The target was the ribonuclease P protein component from the Terrabacteria group.

Target sequence: MNRKYSLKKNRDIEKLIQAKHSVGNKYYAIYYQSGDLKIAVSPSRKIKSAVARNYEKRVAKEILRPLLPNLSGITMLLIIKNTVQELSFIEKKDQIEFLIKKIIKEKK

Starting nanobody, numbered sequentially along the chain: EVKLVESGGGLVQPGGSLRLSCAASGSTGIFSAMGWYRQTPGKQRDLVADIISDGSAKYGDSVKGRFTISRDNTKNTVYLQMNSLKPEDTAVYYCYGVDGSYSTYWGQGTQVTVSS

A model of the two together, with the target as the first chain:
């Protein structure tokens, strides 16, 4: 994913969580607000292996990359829950897309 | 039209090796993910391995350490090196691919049989 879309500062990430706009399911949660298109992806610490955490982060970024044109005007944090380790890539794609569609419908 | 074509299946003795290949034809651009599922009669398909465009891979628990997945993005081809094969690995192996528009494609399957 292009670095200009990366949300990097802890303070900005904390503001997203406090903004109370979120969608989620068993596998992922997304906190979001209106703003520049910036995205952070954060794997849960319950995913014990650093290798596993990096893999899940890279998968989520790969899934989000083609969706970026639909996310203009949204700043978001995607949280990856430990339960994603049960899923194939295809299942992860479906779960993330479902949440993204909810965000787009709710007018950000 | 995008098609996935598997090759490399066959009959092998326990402890042997096989290398599966799956090539995509008719595709434009690099697939976001490619991988392998397998199915024995009367059971659901199980993930064997998948690999995303940057080379990061995941394996099913029963094949970790014995199988290695790799891909060639210039050919939109995925490979599965299967070592130390066991009778339990006997199955039809299906290739899958997810393109950049997130359309999912499945191959027709190739039989792998591990038997003395």

All structures and binding effects described here were computed rather than measured.

## Round 1: A33G+S53D

In the starting binder, the first parent, A33 of CDR1 rested against target F89, and S53 of CDR2 hydrogen-bonded to target E62. A33G+S53D was expected to weaken the complex and was not kept. The variant could not be placed reliably on the target. Loss of the methyl group beside F89 and repulsion between aspartate and E62 were both plausible causes.

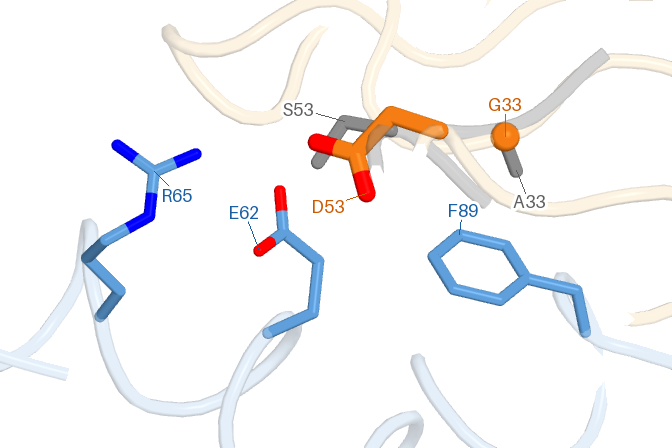
S53D+A33G with target E62, R65 and F89; old side chains are gray, new ones orange and target residues blue. Only one of the repeated predictions is pictured each time, with dashes for its possible hydrogen bonds; the text goes by what most predictions agree on, which may be fewer bonds.

## Round 2: K58Y+V98K

Binder K58 (CDR2) lay against target Y55 and hydrogen-bonded to the target backbone at Q85 and L87, close to the like charge of K92. Binder V98 (CDR3) contacted target F89 and K93. With K58Y+V98K, the binder was predicted to bind far less avidly, and the parent was retained. No dependable binding mode emerged. Tyrosine may have broken the backbone bonds, or lysine may have brought an unfavorable charge up to K93.

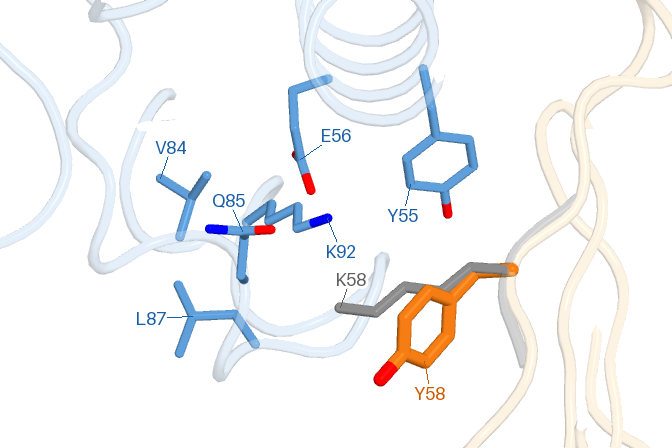
K58Y, overlaid on the parent's pose, with target Y55, E56, V84, Q85, L87 and K92.

## Round 3: Y102H

Binder Y102 (CDR3) hydrogen-bonded to the backbone of target E62 and I63 and leaned on I63, P66 and K93. For variant Y102H, predicted affinity increased greatly, and it became the parent. Histidine kept the I63 bond and the earlier packing, reached target L67 and E97, and hydrogen-bonded to E97. Binder L47 also gained contact with target S88. The smaller ring, with its two nitrogens, probably suited a site offering both a backbone partner and a carboxylate.

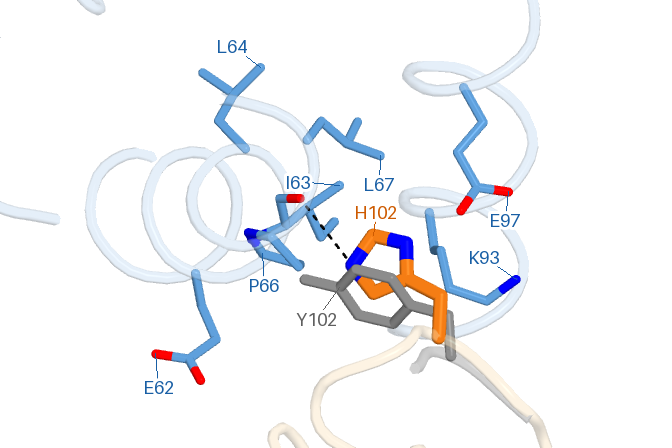
Y102H with target E62, I63, L64, P66, L67, K93 and E97.

## Round 4: D50L+Y96L

In this parent, D50 (CDR2) hydrogen-bonded to the backbone of target F89, and Y96 (CDR3) sat against target I90. D50L+Y96L was expected to weaken the complex severely and was discarded. Its placement on the target was uncertain. A leucine side chain cannot accept a backbone hydrogen bond, which offered one explanation, although loss of the aromatic ring at position 96 may also have contributed.

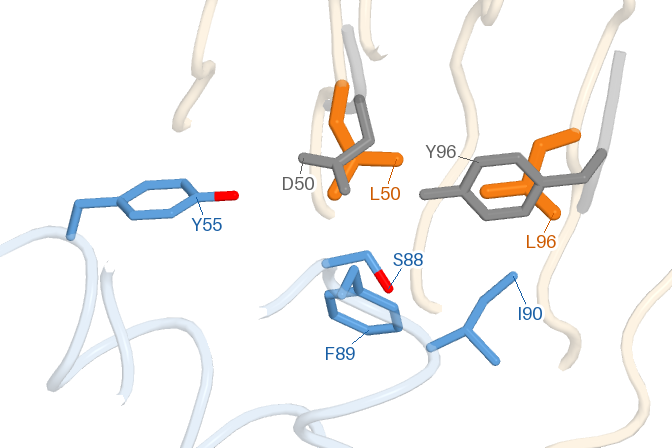
D50L+Y96L with target Y55, S88, F89 and I90.

## Round 5: I52Y+Y96A

Binder I52 (CDR2) nestled among target R58, V59 and F89, while binder Y96 covered target I90. With I52Y+Y96A, the binder was modelled as binding far less avidly, so the parent stood. The new contacts could not be assigned with confidence. Tyrosine was possibly too large for the isoleucine site, and alanine too short to reach I90.

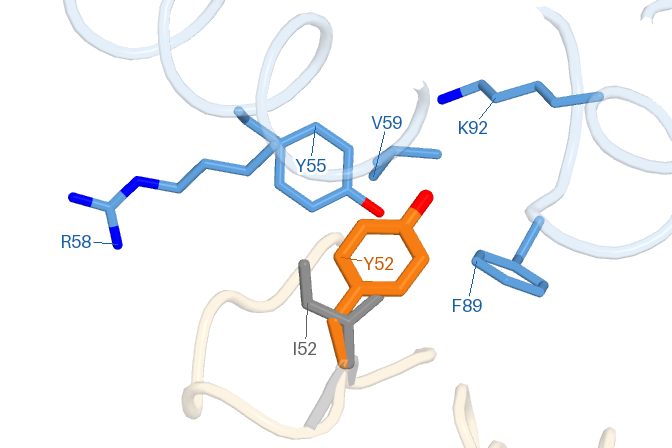
I52Y, overlaid on the parent's pose, with target Y55, R58, V59, F89 and K92.

## Round 6: D50N

D50N changed only the binder aspartate that bonded to the backbone of target F89. Computed affinity fell far below that of the parent, which was kept. No reliable complex was obtained. Because asparagine is nearly the same size as aspartate but neutral, the result suggested that this position depended on the carboxylate, a stronger hydrogen-bond acceptor than an amide.

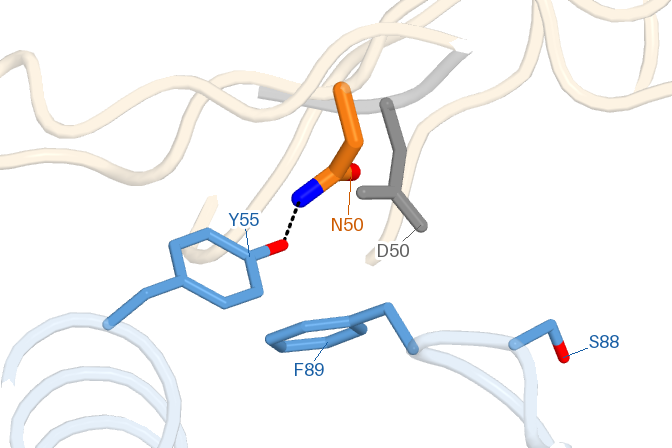
D50N with target Y55, S88 and F89.

## Round 7: D50E+Y96H

Binder D50, bonded to the target F89 backbone, was replaced together with binder Y96, which touched target I90. D50E+Y96H was expected to leave the complex about as stable as before and was not adopted. Glutamate preserved the backbone bond, hydrogen-bonded to target Y55 and lay along S88 and F89. Histidine still met I90, but binder L47 lost contact with target S88. Keeping the carboxylate probably explained the tolerance, although opposing effects of the two substitutions could not be excluded.

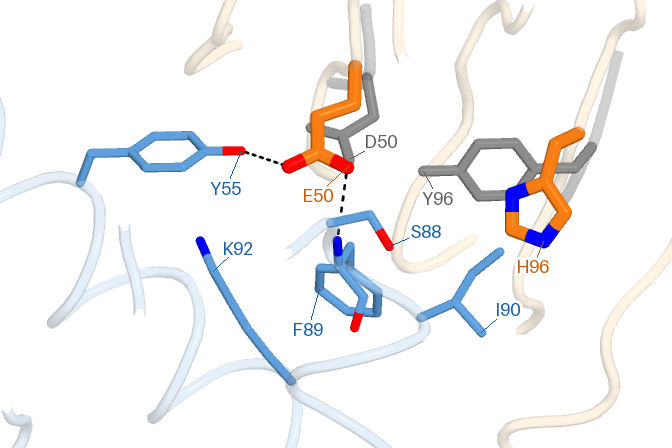
D50E+Y96H with target Y55, S88, F89, I90 and K92.

## Round 8: K58Y+H102I

Binder K58 contacted target Y55 and the Q85 and L87 backbone, and binder H102 bridged target I63 and E97. With K58Y+H102I, predicted binding was far less avid, and the parent was unchanged. Tyrosine instead bonded to the target E86 backbone and lay over E86, L87 and S88. Isoleucine touched only target P66 and K93 and made no hydrogen bonds. Both sites thus lost their original polar contacts, and either loss could have been responsible.

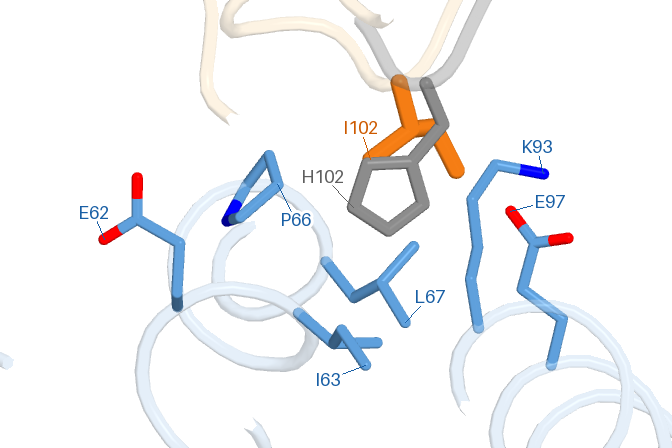
H102I with target E62, I63, P66, L67, K93 and E97.

## Round 9: S32G+S53R

Binder S32 (CDR1) and S53 both hydrogen-bonded to target E62. Variant S32G+S53R had higher predicted affinity than the parent and replaced it. Glycine scarcely reached E62, whereas arginine formed a salt bridge with it and lay against target R65 despite their like charges. Binder H102 gained a backbone hydrogen bond to target K93, and binder T104 met target I90. The salt bridge was a likely contributor, but its effect was not separated from that of the glycine.

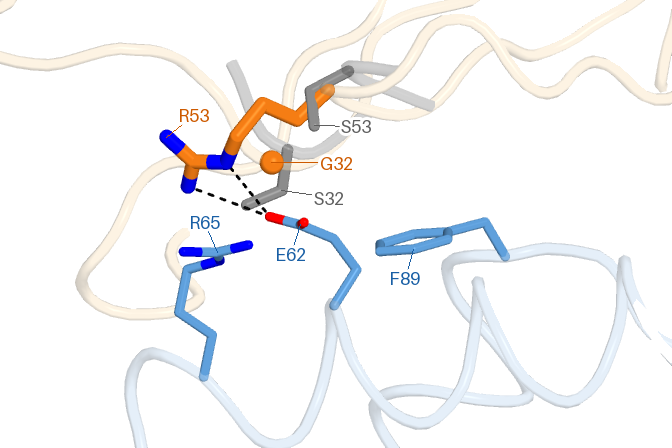
S53R+S32G with target E62, R65 and F89.

## Round 10: G32S+R53H

Binder G32 only grazed target E62, with which binder R53 formed its salt bridge. G32S+R53H was expected to weaken the complex and was set aside. Both new residues hydrogen-bonded to E62, and binder Y37 gained packing against target S88, but the bond from the binder H102 backbone to target K93 disappeared. Neutral hydrogen bonds apparently did not make up for the charge pair.

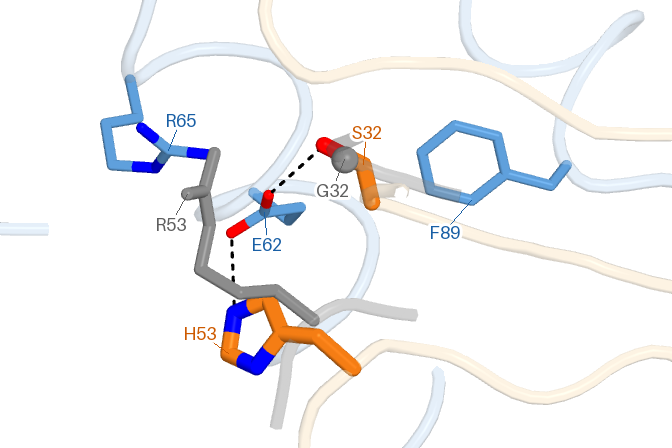
R53H+G32S with target E62, R65 and F89.

## Round 11: R53Q+D54Y

Binder R53 and D54, neighbors in CDR2, formed salt bridges with target E62 and R58, respectively. With R53Q+D54Y, the binder was predicted to bind much less avidly, and the parent was retained. Glutamine hydrogen-bonded to E62, while tyrosine left R58 and only brushed E62. The binder also lost the H102 backbone bond to target K93 and the T104 contact with target I90. Removing both charge pairs at once was the likely cause.

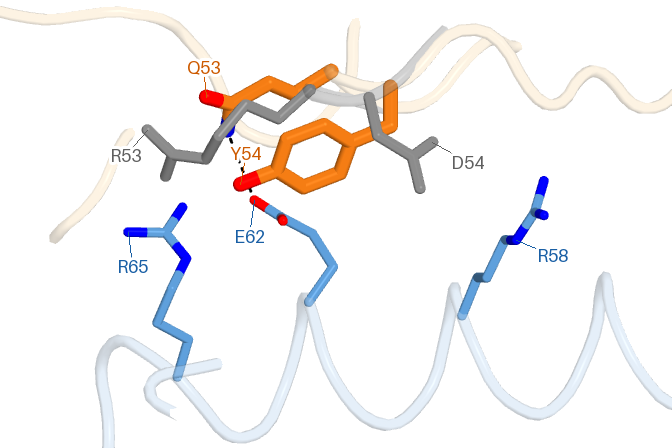
R53Q+D54Y with target R58, E62 and R65.

## Round 12: R53D

R53D reversed the charge of the binder residue lying against target E62 and R65. Modelled affinity decreased sharply, and the parent stood. Aspartate formed a salt bridge with R65 but sat near the negative charge of E62, and the same H102 and T104 contacts were lost as in round 11. This single substitution suggested that position 53 was better served by pairing with E62 than with R65, although the shorter side chain may also have mattered.

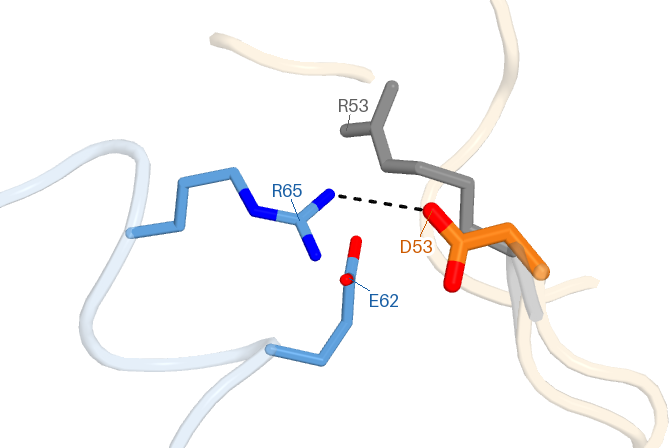
R53D with target E62 and R65.

## Round 13: A33T+D54W

Binder A33 abutted target F89, and binder D54 paired with target R58. A33T+D54W was expected to weaken the complex greatly and was not carried forward. The model gave no trustworthy arrangement of the two chains. Tryptophan could not have supplied the salt bridge, and the branched threonine may have crowded F89.

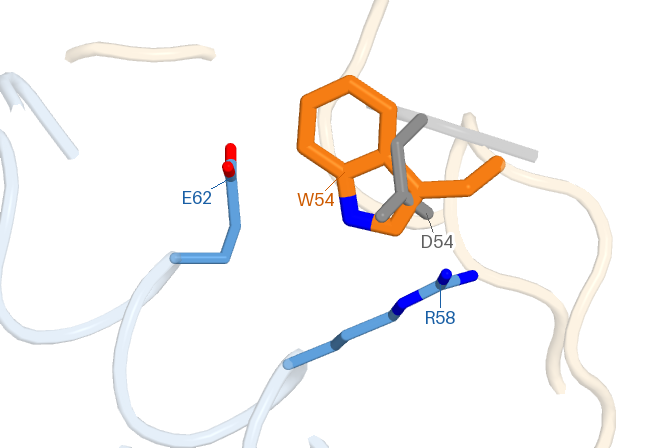
D54W with target R58 and E62.

## Round 14: S56M+G100N

Binder S56 (CDR2) touched target Y55, and binder G100 (CDR3) made marginal contact with target P66. With S56M+G100N, the binder was predicted to bind much as before, and the parent was kept. Methionine contacted both Y55 and target R58, while asparagine remained at the fringe of P66. The added contact brought no evident benefit, perhaps because these positions were peripheral.

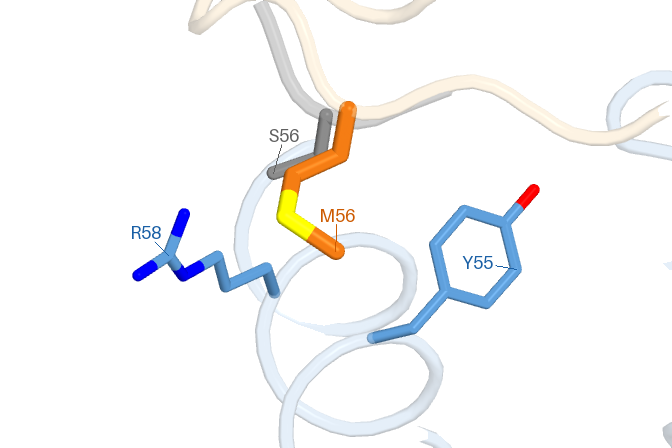
S56M with target Y55 and R58.

## Round 15: G32M+I52W

Binder G32 lay just within reach of target E62, and binder I52 was surrounded by target R58, V59, E62 and F89. For variant G32M+I52W, computed affinity dropped far below that of the parent, which was retained. No credible binding mode was found. As in round 5, a large aromatic residue may have overfilled the site at position 52, but a second substitution again prevented firm attribution.

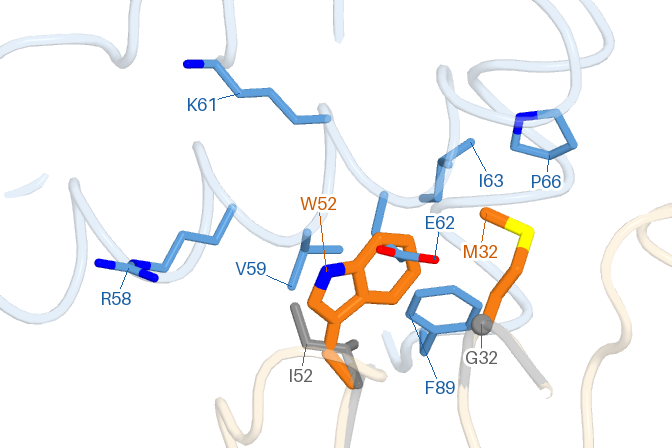
I52W+G32M, overlaid on the parent's pose, with target R58, V59, K61, E62, I63, P66 and F89.

## Round 16: G32S+H102G

Binder G32 hardly engaged target E62, whereas binder H102 contacted target I63, P66, L67, K93 and E97. G32S+H102G was expected to leave the strength of the complex essentially unchanged and was not adopted. Serine regained a hydrogen bond to E62, glycine kept only the backbone bond to K93, and binder R53 lost its packing against target R65. The contacts did not explain why removing the histidine ring cost so little; compensation by serine was possible but unproven.

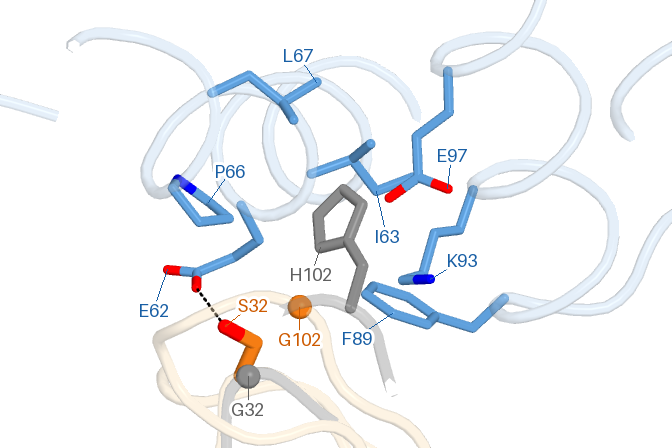
H102G+G32S with target E62, I63, P66, L67, F89, K93 and E97.

## Round 17: I52Q+S56G

Binder I52 occupied the site lined by target R58, V59, E62 and F89, and binder S56 adjoined target Y55. With I52Q+S56G, modelled binding was far less avid, and the parent stood. The variant's position on the target was unresolved. A polar amide was probably a poor partner for V59 and F89, and glycine may also have loosened CDR2.

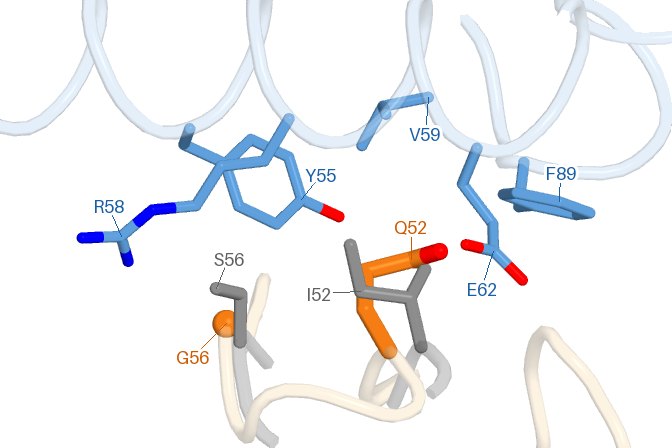
I52Q+S56G with target Y55, R58, V59, E62 and F89.

## Round 18: D50E+T104V

Binder D50 now hydrogen-bonded to both target Y55 and the F89 backbone, and binder T104 (CDR3) touched target I90. Variant D50E+T104V showed increased predicted affinity and became the parent. Glutamate kept both bonds and added packing against target S88 and F89, while valine remained on I90. The longer acid or the more hydrophobic partner for I90 could have produced the gain; neither substitution was tested alone.

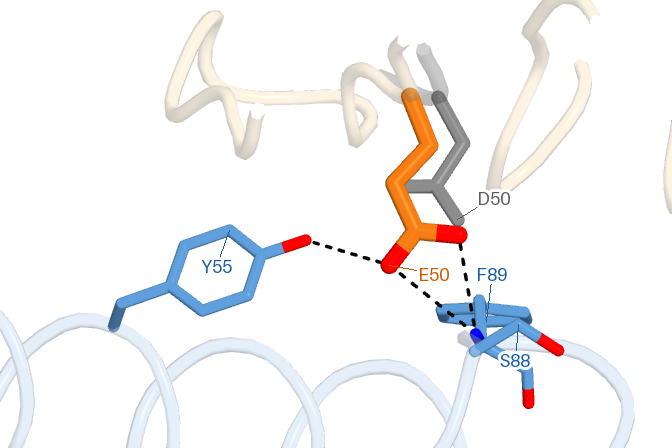
D50E with target Y55, S88 and F89.

## Round 19: D54S+Y96H

Binder D54 formed the salt bridge with target R58, and binder Y96 rested on target I90. D54S+Y96H was expected to weaken the complex substantially and was discarded. The variant could not be positioned with confidence. Y96H had been tolerated alongside D50E in round 7, so loss of the salt bridge was the likelier cause, though the background differed.

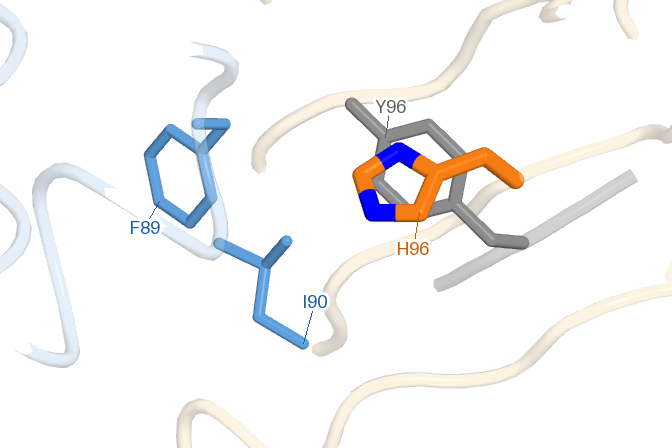
Y96H with target F89 and I90.

## Final design and target preferences

The best design came from round 18 and carried S32G+D50E+S53R+Y102H+T104V. Its interface was modelled with confidence, and it was predicted to bind far more strongly than the starting nanobody.

Final sequence: EVKLVESGGGLVQPGGSLRLSCAASGSTGIFGAMGWYRQTPGKQRDLVAEIIRDGSAKYGDSVKGRFTISRDNTKNTVYLQMNSLKPEDTAVYYCYGVDGSHSVYWGQGTQVTVSS

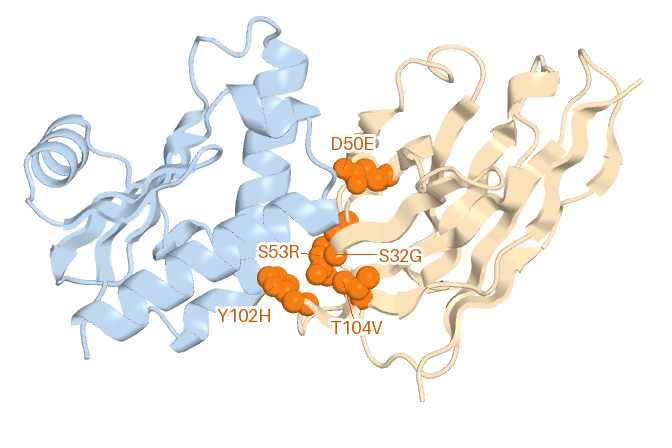
The final complex, with the target pale blue, the binder pale orange and side chains that differ from the start as orange spheres.

The predictions favored a CDR2 with charged residues around a medium-sized aliphatic one: a carboxylate at 50 for target Y55 and the F89 backbone, isoleucine at 52 against V59 and F89, arginine at 53 for E62, and aspartate at 54 for R58. Single substitutions supported the preferences at 50 and 53. Those at 52 and 54 rested on paired changes, as did the case for keeping binder A33 and V98 against target F89, and binder K58 on the target backbone.

In CDR3, the predictions favored histidine over tyrosine at 102, between target I63 and E97, although glycine was tolerated there together with G32S. A ring at 96 and valine at 104 appeared to suit target I90. The predictions disfavored a neutral residue at 50, an acid at 53, and variants that placed bulky aromatic or polar residues at 52 or replaced binder D54 or K58.